# Reading a Nanobody Interface, One Change at a Time

The target is an isoleucine patch superfamily enzyme, of the carbonic anhydrase/acetyltransferase type, from Alphaproteobacteria.

Target sequence: MNEADRRSDEARRRLEFLSVEETATLGERGVLLPDPGSVLVSPHVRLEEDVVLWPNVILQASSESRIAIGRGTNLFPGTRIVSSGGAVTIGTGAEIGEEGGFTIKAGPGDTIAIGNGARLLGSGSLTLSNWVGRGAQILGSIRCQNCTLGDGGTYRESDPDERGGVLKGSGVARGIEVPQGHVIQAFGLFSEAVMRRQSYFHPKG

The binder is a nanobody, its residues numbered sequentially along the chain rather than by an antibody scheme.

Starting binder sequence: QVQLQESGGGLVQAGGSLRLSCAASGNIDSIDAMGWYRQAPGKEREFVAAIVDETFTDYADSVKGRFTISRDNAKNTVYLQMNSLKPEDTAVYYCASLVQGYWGQGTQVTVSS

Every structure and every binding effect described here was computed, not measured, and any of them could be mistaken.

## CDR3 position 98 and the CDR2 loop

The first mutant carried L98Y. Leu98 sits in the binder's CDR3, where it rested against the target's Trp131, one nonpolar side chain against another. The L98Y form of the binder was predicted to grip the target much less tightly, so the starting design remained the current lead. The model gave no trustworthy placement for Tyr98, so its contacts cannot be read. Tyrosine is larger than leucine and carries a polar hydroxyl, and one or both may have suited this spot poorly.

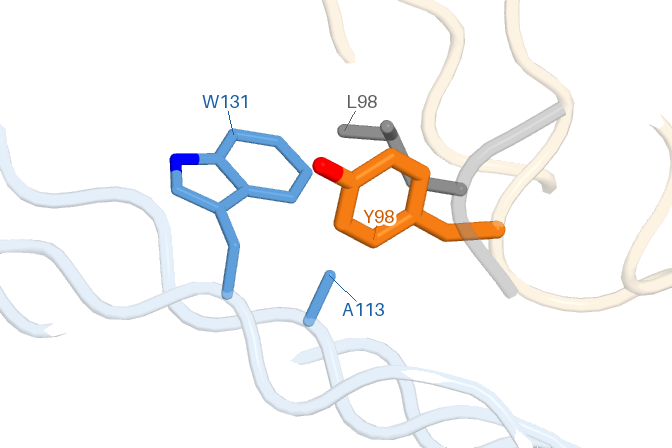
Close-up of L98Y near the target's Ala113 and Trp131, with the old side chain in gray, the new one in orange and the target's residues in blue. These views use one predicted model apiece and draw its polar contacts as dashes; some don't hold up in repeat predictions, and the text doesn't count them.

The next mutant changed the same leucine to glutamate, L98E, again replacing the side chain that lay against the target's Trp131. When L98E was introduced into the current lead, predicted binding was greatly weakened, and the change was dropped. The new side chain could not be placed reliably. A likely reason is that glutamate puts a negative charge where a nonpolar side chain had met an aromatic ring.

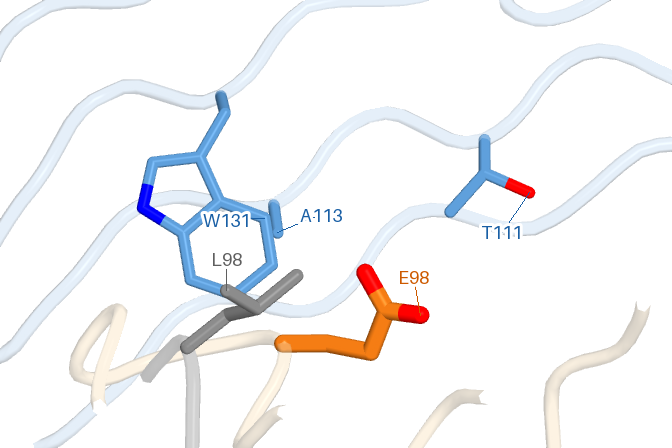
Close-up of L98E, with the target's Thr111, Ala113 and Trp131.

Attention then moved to CDR2 with D53W. Asp53 formed a salt bridge with the target's Arg66, its negative charge paired with the arginine's positive one. Under D53W, interaction with the target was predicted to be strongly disfavoured, and the current lead stayed as it was. No dependable contacts emerged for Trp53. Tryptophan is uncharged, so it could not have replaced the salt bridge, and that loss probably mattered.

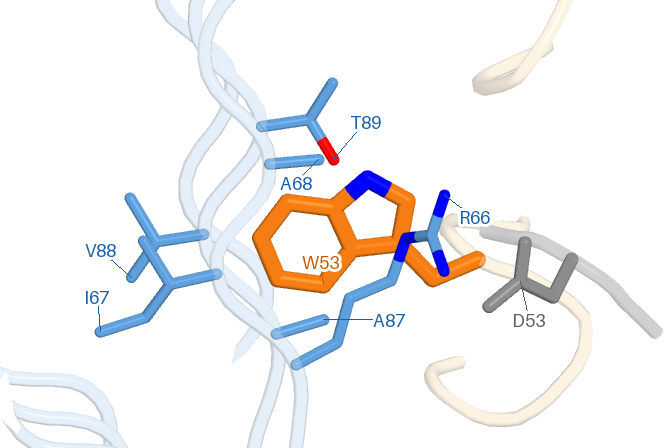
Close-up of D53W, laid onto the earlier design's pose, with the target's Arg66, Ile67, Ala68, Ala87, Val88 and Thr89.

F56V changed another CDR2 residue. Phe56 covered a broad stretch of the target, touching Glu64, Ser65, Arg66, Gly86 and Ala87. Carrying F56V, the binder was probably weaker than the current lead, by a clear margin, and phenylalanine was kept. The pose around Val56 was too uncertain to interpret. Valine is still nonpolar but much smaller, so it probably could not cover the same surface.

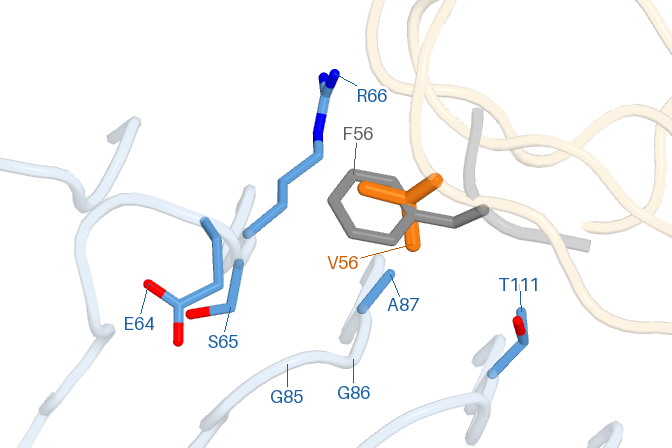
Close-up of F56V, with the target's Glu64, Ser65, Arg66, Gly85, Gly86, Ala87 and Thr111.

D53G returned to the aspartate that paired with the target's Arg66, this time removing the side chain altogether. In the D53G mutant, the binder's hold on the target was predicted to be far weaker, and the change was not kept. The model again offered no reliable view of the altered site. Glycine, like tryptophan, has no charge to offer Arg66, so both results fit the idea that the salt bridge was important.

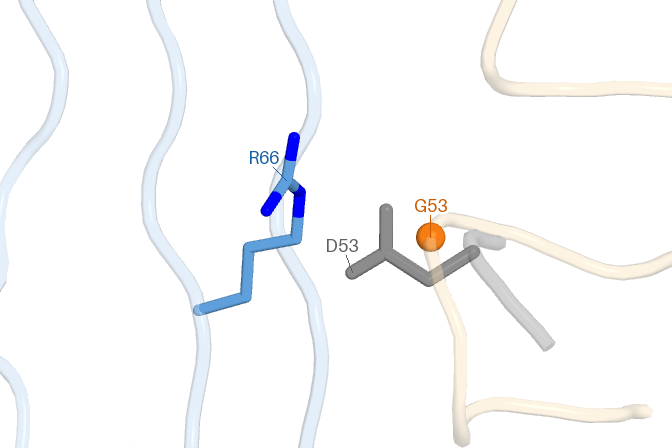
Close-up of D53G, laid onto the earlier design's pose, with the target's Arg66.

## CDR1 and the CDR3 loop

I31D changed a CDR1 residue. Ile31 lay against the target's Ala68, and its backbone formed a hydrogen bond to Thr89. The I31D form of the binder was predicted to grip the target much more tightly, and it became the current lead. Asp31 kept the contact with Ala68 and the backbone hydrogen bond to Thr89, and added salt bridges with the target's Arg46 and Arg66. The likely reason is charge: an acidic side chain now faced two basic ones.

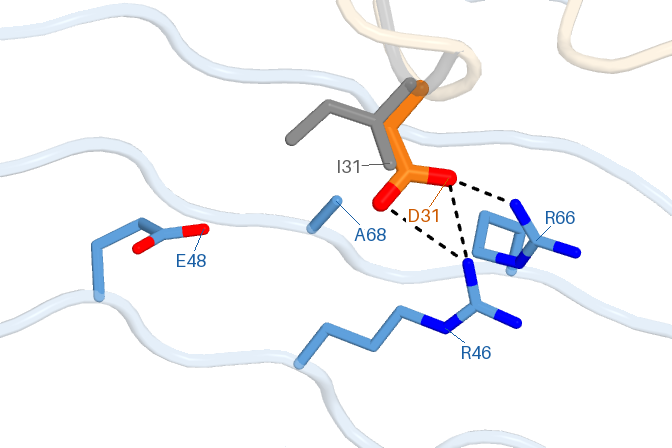
Close-up of I31D, with the target's Arg46, Glu48, Arg66 and Ala68.

G101D, made in this new lead, altered a CDR3 glycine that came only marginally close to the target's Arg134 and Asp151. When G101D was introduced, predicted binding was greatly weakened, so Gly101 stayed. Where Asp101 would settle was unclear. Glycine has no side chain beyond a hydrogen, so even a modest one may have been too much for the space there.

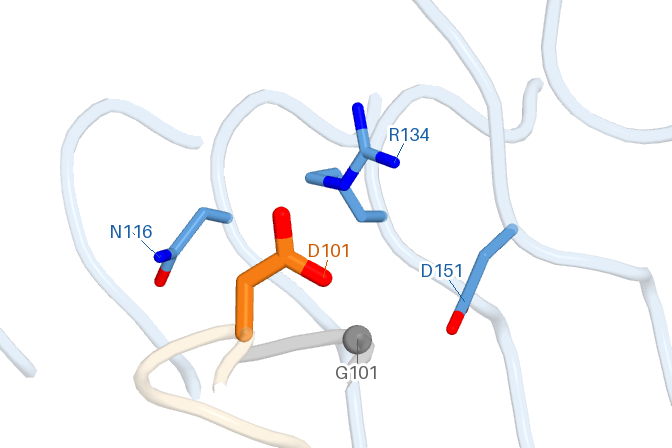
Close-up of G101D, with the target's Asn116, Arg134 and Asp151.

L98F went back to the CDR3 leucine resting against the target's Trp131 and replaced it with a larger, aromatic but still nonpolar residue. Under L98F, interaction with the target was predicted to be disfavoured, plainly though not drastically, and the current lead kept its leucine. Phe98 still lay against Trp131, and the neighbouring Val99 gained a contact with the target's Ile114. These contacts do not explain the loss; the extra bulk of phenylalanine may have been a poor fit.

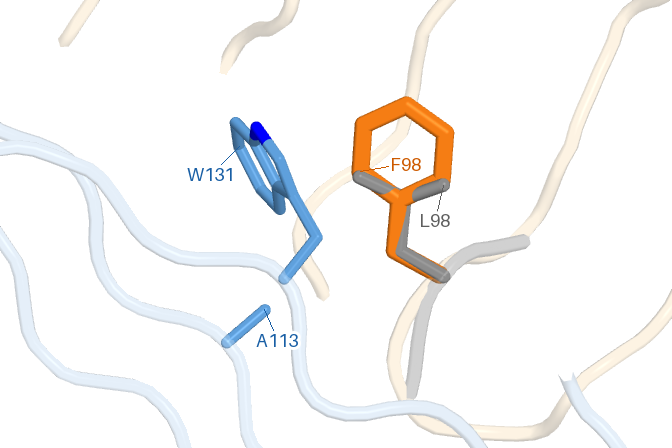
Close-up of L98F, with the target's Ala113 and Trp131.

L98E was then tried again, now in a binder that carried Asp31. Leu98 was making the same contact with the target's Trp131 as before. Carrying L98E, the binder was probably much weaker than the current lead, and the change was set aside. Glu98 had no reliable position in the model. The improved CDR1 had not made a charge at this position acceptable, in keeping with a site that favours a nonpolar side chain.

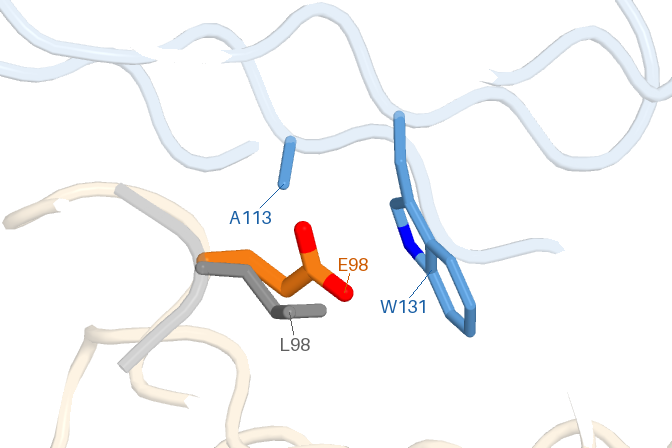
Close-up of L98E in the Asp31-bearing binder, with the target's Ala113 and Trp131.

## From CDR1 to the centre of CDR2 and CDR3

D29A removed a CDR1 aspartate that sat close to the target's Glu48, a pairing of like charges that should, on its own, be mildly unfavourable. In the D29A mutant, the binder's hold on the target was nonetheless predicted to be far weaker, so Asp29 was retained. The altered loop could not be placed with confidence. The listed contacts do not explain this result, and the role of Asp29 remains open.

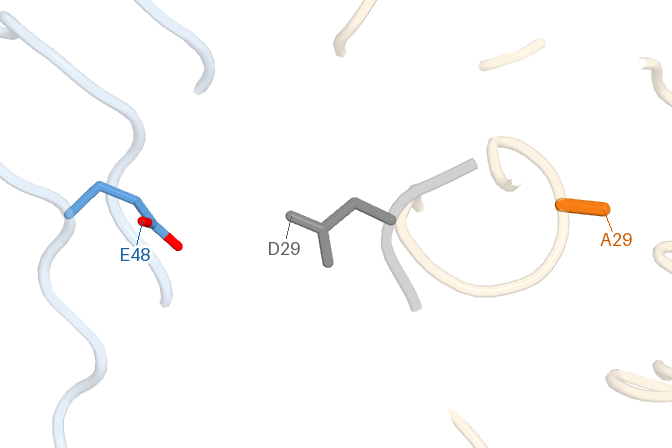
Close-up of D29A, laid onto the earlier design's pose, with the target's Glu48.

V52T made a subtle swap in CDR2. Val52 lay against the target's Ala87, and threonine has nearly the same size but includes a hydroxyl. The V52T form was predicted to grip the target much less tightly, and valine was kept. The model did not settle on a position for Thr52. Since size hardly changed, the added polarity beside a nonpolar alanine is the likelier cause.

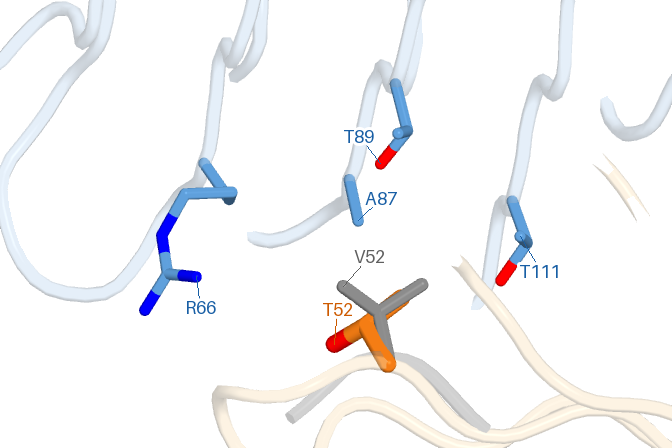
Close-up of V52T, laid onto the earlier design's pose, with the target's Arg66, Ala87, Thr89 and Thr111.

V99N altered CDR3 next to Leu98. Val99 touched the target's Thr89 and Ala113, while its backbone shared a hydrogen bond with the backbone of Asn116. When V99N was introduced into the current lead, predicted binding was improved, and the mutant became the new lead. The Asn99 side chain formed hydrogen bonds to the backbones of Thr89 and Ile114 and a further one to Thr89, while the backbone pairing with Asn116 persisted. Elsewhere, the binder's Val52 reached Thr89 and Asp58 bonded to the backbone of Thr111, but the backbone of Asp31 lost its hydrogen bond to Thr89. The gain probably came from a polar side chain meeting polar partners that valine could not bond.

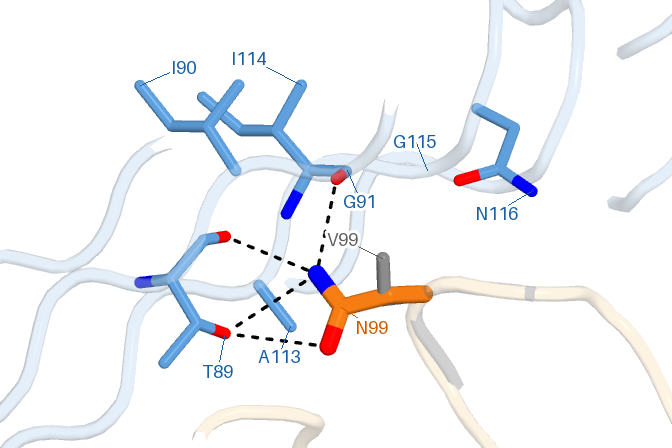
Close-up of V99N, with the target's Thr89, Ile90, Gly91, Ala113, Ile114, Gly115 and Asn116.

N99F then replaced that asparagine, with its hydrogen bonds to Thr89 and Ile114, by a large aromatic residue. Under N99F, interaction with the target was predicted to be strongly disfavoured, and Asn99 stayed in the lead. No credible arrangement was found for Phe99. Its side chain cannot form asparagine's hydrogen bonds, and it is also much bulkier; either could account for the loss.

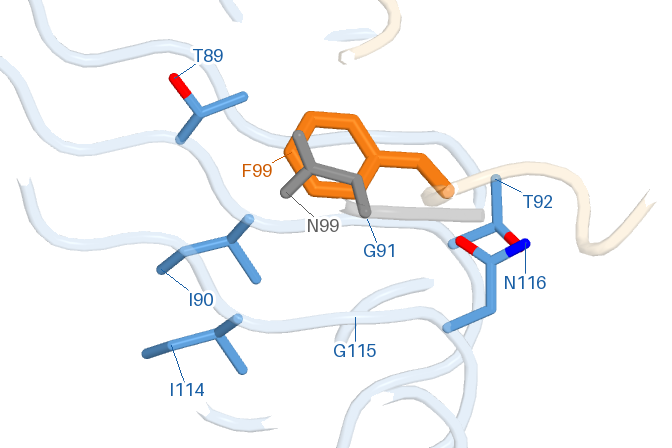
Close-up of N99F, with the target's Thr89, Ile90, Gly91, Thr92, Ile114, Gly115 and Asn116.

A50Y placed a large side chain in CDR2, where Ala50 had only grazed the target's Thr111 and Trp131. Carrying A50Y, the binder was probably much weaker than the current lead, and alanine was kept. Tyr50 did lie against Thr111, but the binder's Asp58 lost both its packing against that residue and its hydrogen bond to the backbone there. The bulky newcomer may have displaced its neighbour.

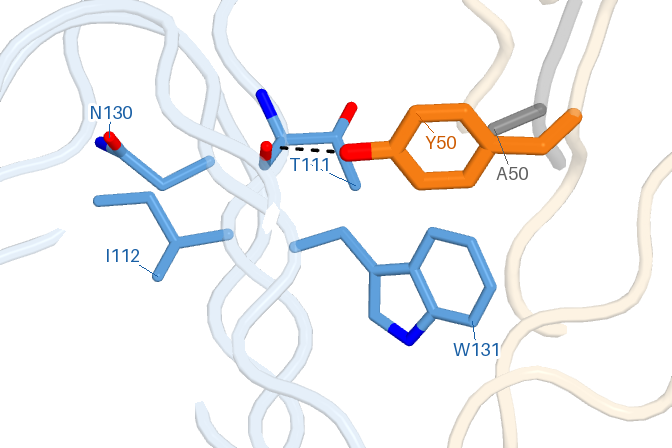
Close-up of A50Y, with the target's Thr111, Ile112, Asn130 and Trp131.

D58S changed that CDR2 neighbour directly. Asp58 packed against the target's Thr111, hydrogen-bonded to its backbone, and formed another hydrogen bond with Ser129. In the D58S mutant, the binder's hold on the target was predicted to be stronger, and the change was carried forward. Ser58 touched Asp110 and Thr111 and kept a hydrogen bond to Thr111, while the one to Ser129 was gone. The binder's Tyr37 gained a contact with Thr148, and the backbone of Gln100 lost a hydrogen bond to Arg134. One plausible reason is that serine removed a negative charge from the neighbourhood of the target's Asp110.

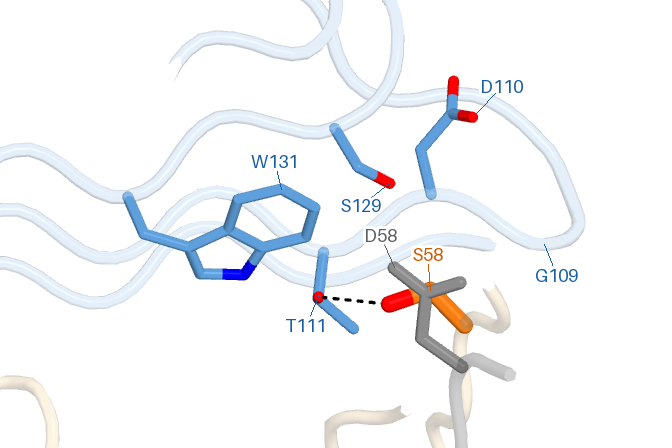
Close-up of D58S, with the target's Gly109, Asp110, Thr111, Ser129 and Trp131.

## CDR2 position 56 and CDR3 position 101

F56S revisited the phenylalanine spread across the target's Glu64, Ser65, Arg66, Gly86 and Ala87. The F56S form was predicted to grip the target much less tightly, and the lead was unchanged. Ser56 had no well-defined pose. Serine is both small and polar, so it probably gave up most of the nonpolar coverage; valine, small but nonpolar, had also fallen short here.

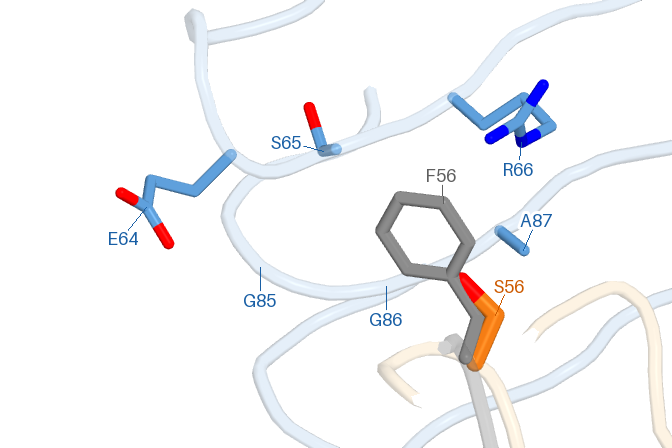
Close-up of F56S, with the target's Glu64, Ser65, Arg66, Gly85, Gly86 and Ala87.

G101K tested a long, positively charged side chain at the CDR3 glycine, which at this stage only skimmed the target's Asp151. When G101K was introduced into the current lead, predicted binding was greatly weakened, and glycine remained. Lys101 could not be positioned reliably. Aspartate and lysine carry opposite charges, yet both did badly, so the presence of a side chain is a likelier problem than the sign of its charge.

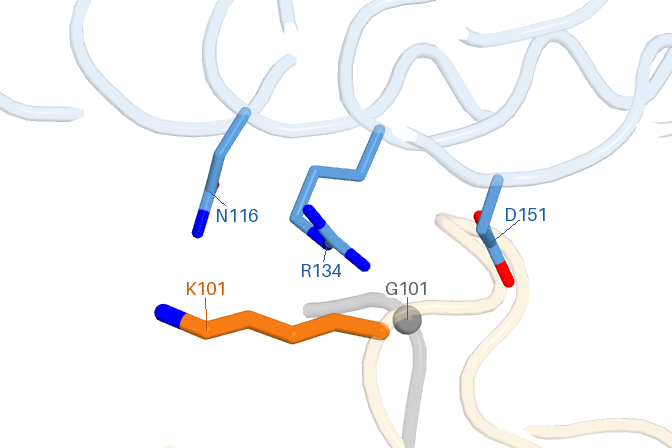
Close-up of G101K, laid onto the earlier design's pose, with the target's Asn116, Arg134 and Asp151.

## The assembled interface

The best design overall was the D58S mutant, which carried I31D/D58S/V99N relative to the start. It was predicted to bind far more strongly than the starting binder.

Final binder sequence: QVQLQESGGGLVQAGGSLRLSCAASGNIDSDDAMGWYRQAPGKEREFVAAIVDETFTSYADSVKGRFTISRDNAKNTVYLQMNSLKPEDTAVYYCASLNQGYWGQGTQVTVSS

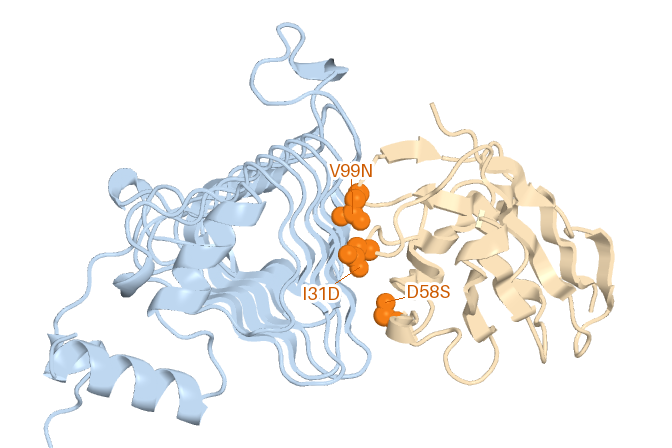
The whole final complex, with the target in pale blue, the binder in pale orange and the side chains that differ from the start as orange spheres.

## What this target wants from a binder

The predictions favor acidic side chains facing the target's basic patch. Asp31 reaches Arg46 and Arg66, and Asp53 also pairs with Arg66; neither uncharged replacement at 53 was tolerated. Beside this patch, position 56 calls for a large nonpolar side chain such as phenylalanine, since valine and serine both fell short.

In the middle of the interface, position 52 favors valine over threonine, against Ala87 and Thr89. Position 98 favors leucine against Trp131: the larger aromatics and glutamate all did worse. Position 99, by contrast, wants a compact polar side chain. Asparagine bonds with Thr89 and Ile114, and it was favored over both valine and phenylalanine.

Small residues matter too. Serine was preferred to aspartate at 58, alanine to tyrosine at 50, and glycine to either charged residue tried at 101. Asp29 is also worth keeping, although its contacts do not say why. The things to avoid are therefore bulk at 50 and 101, charge at 98, and the loss of the acidic partner to Arg66.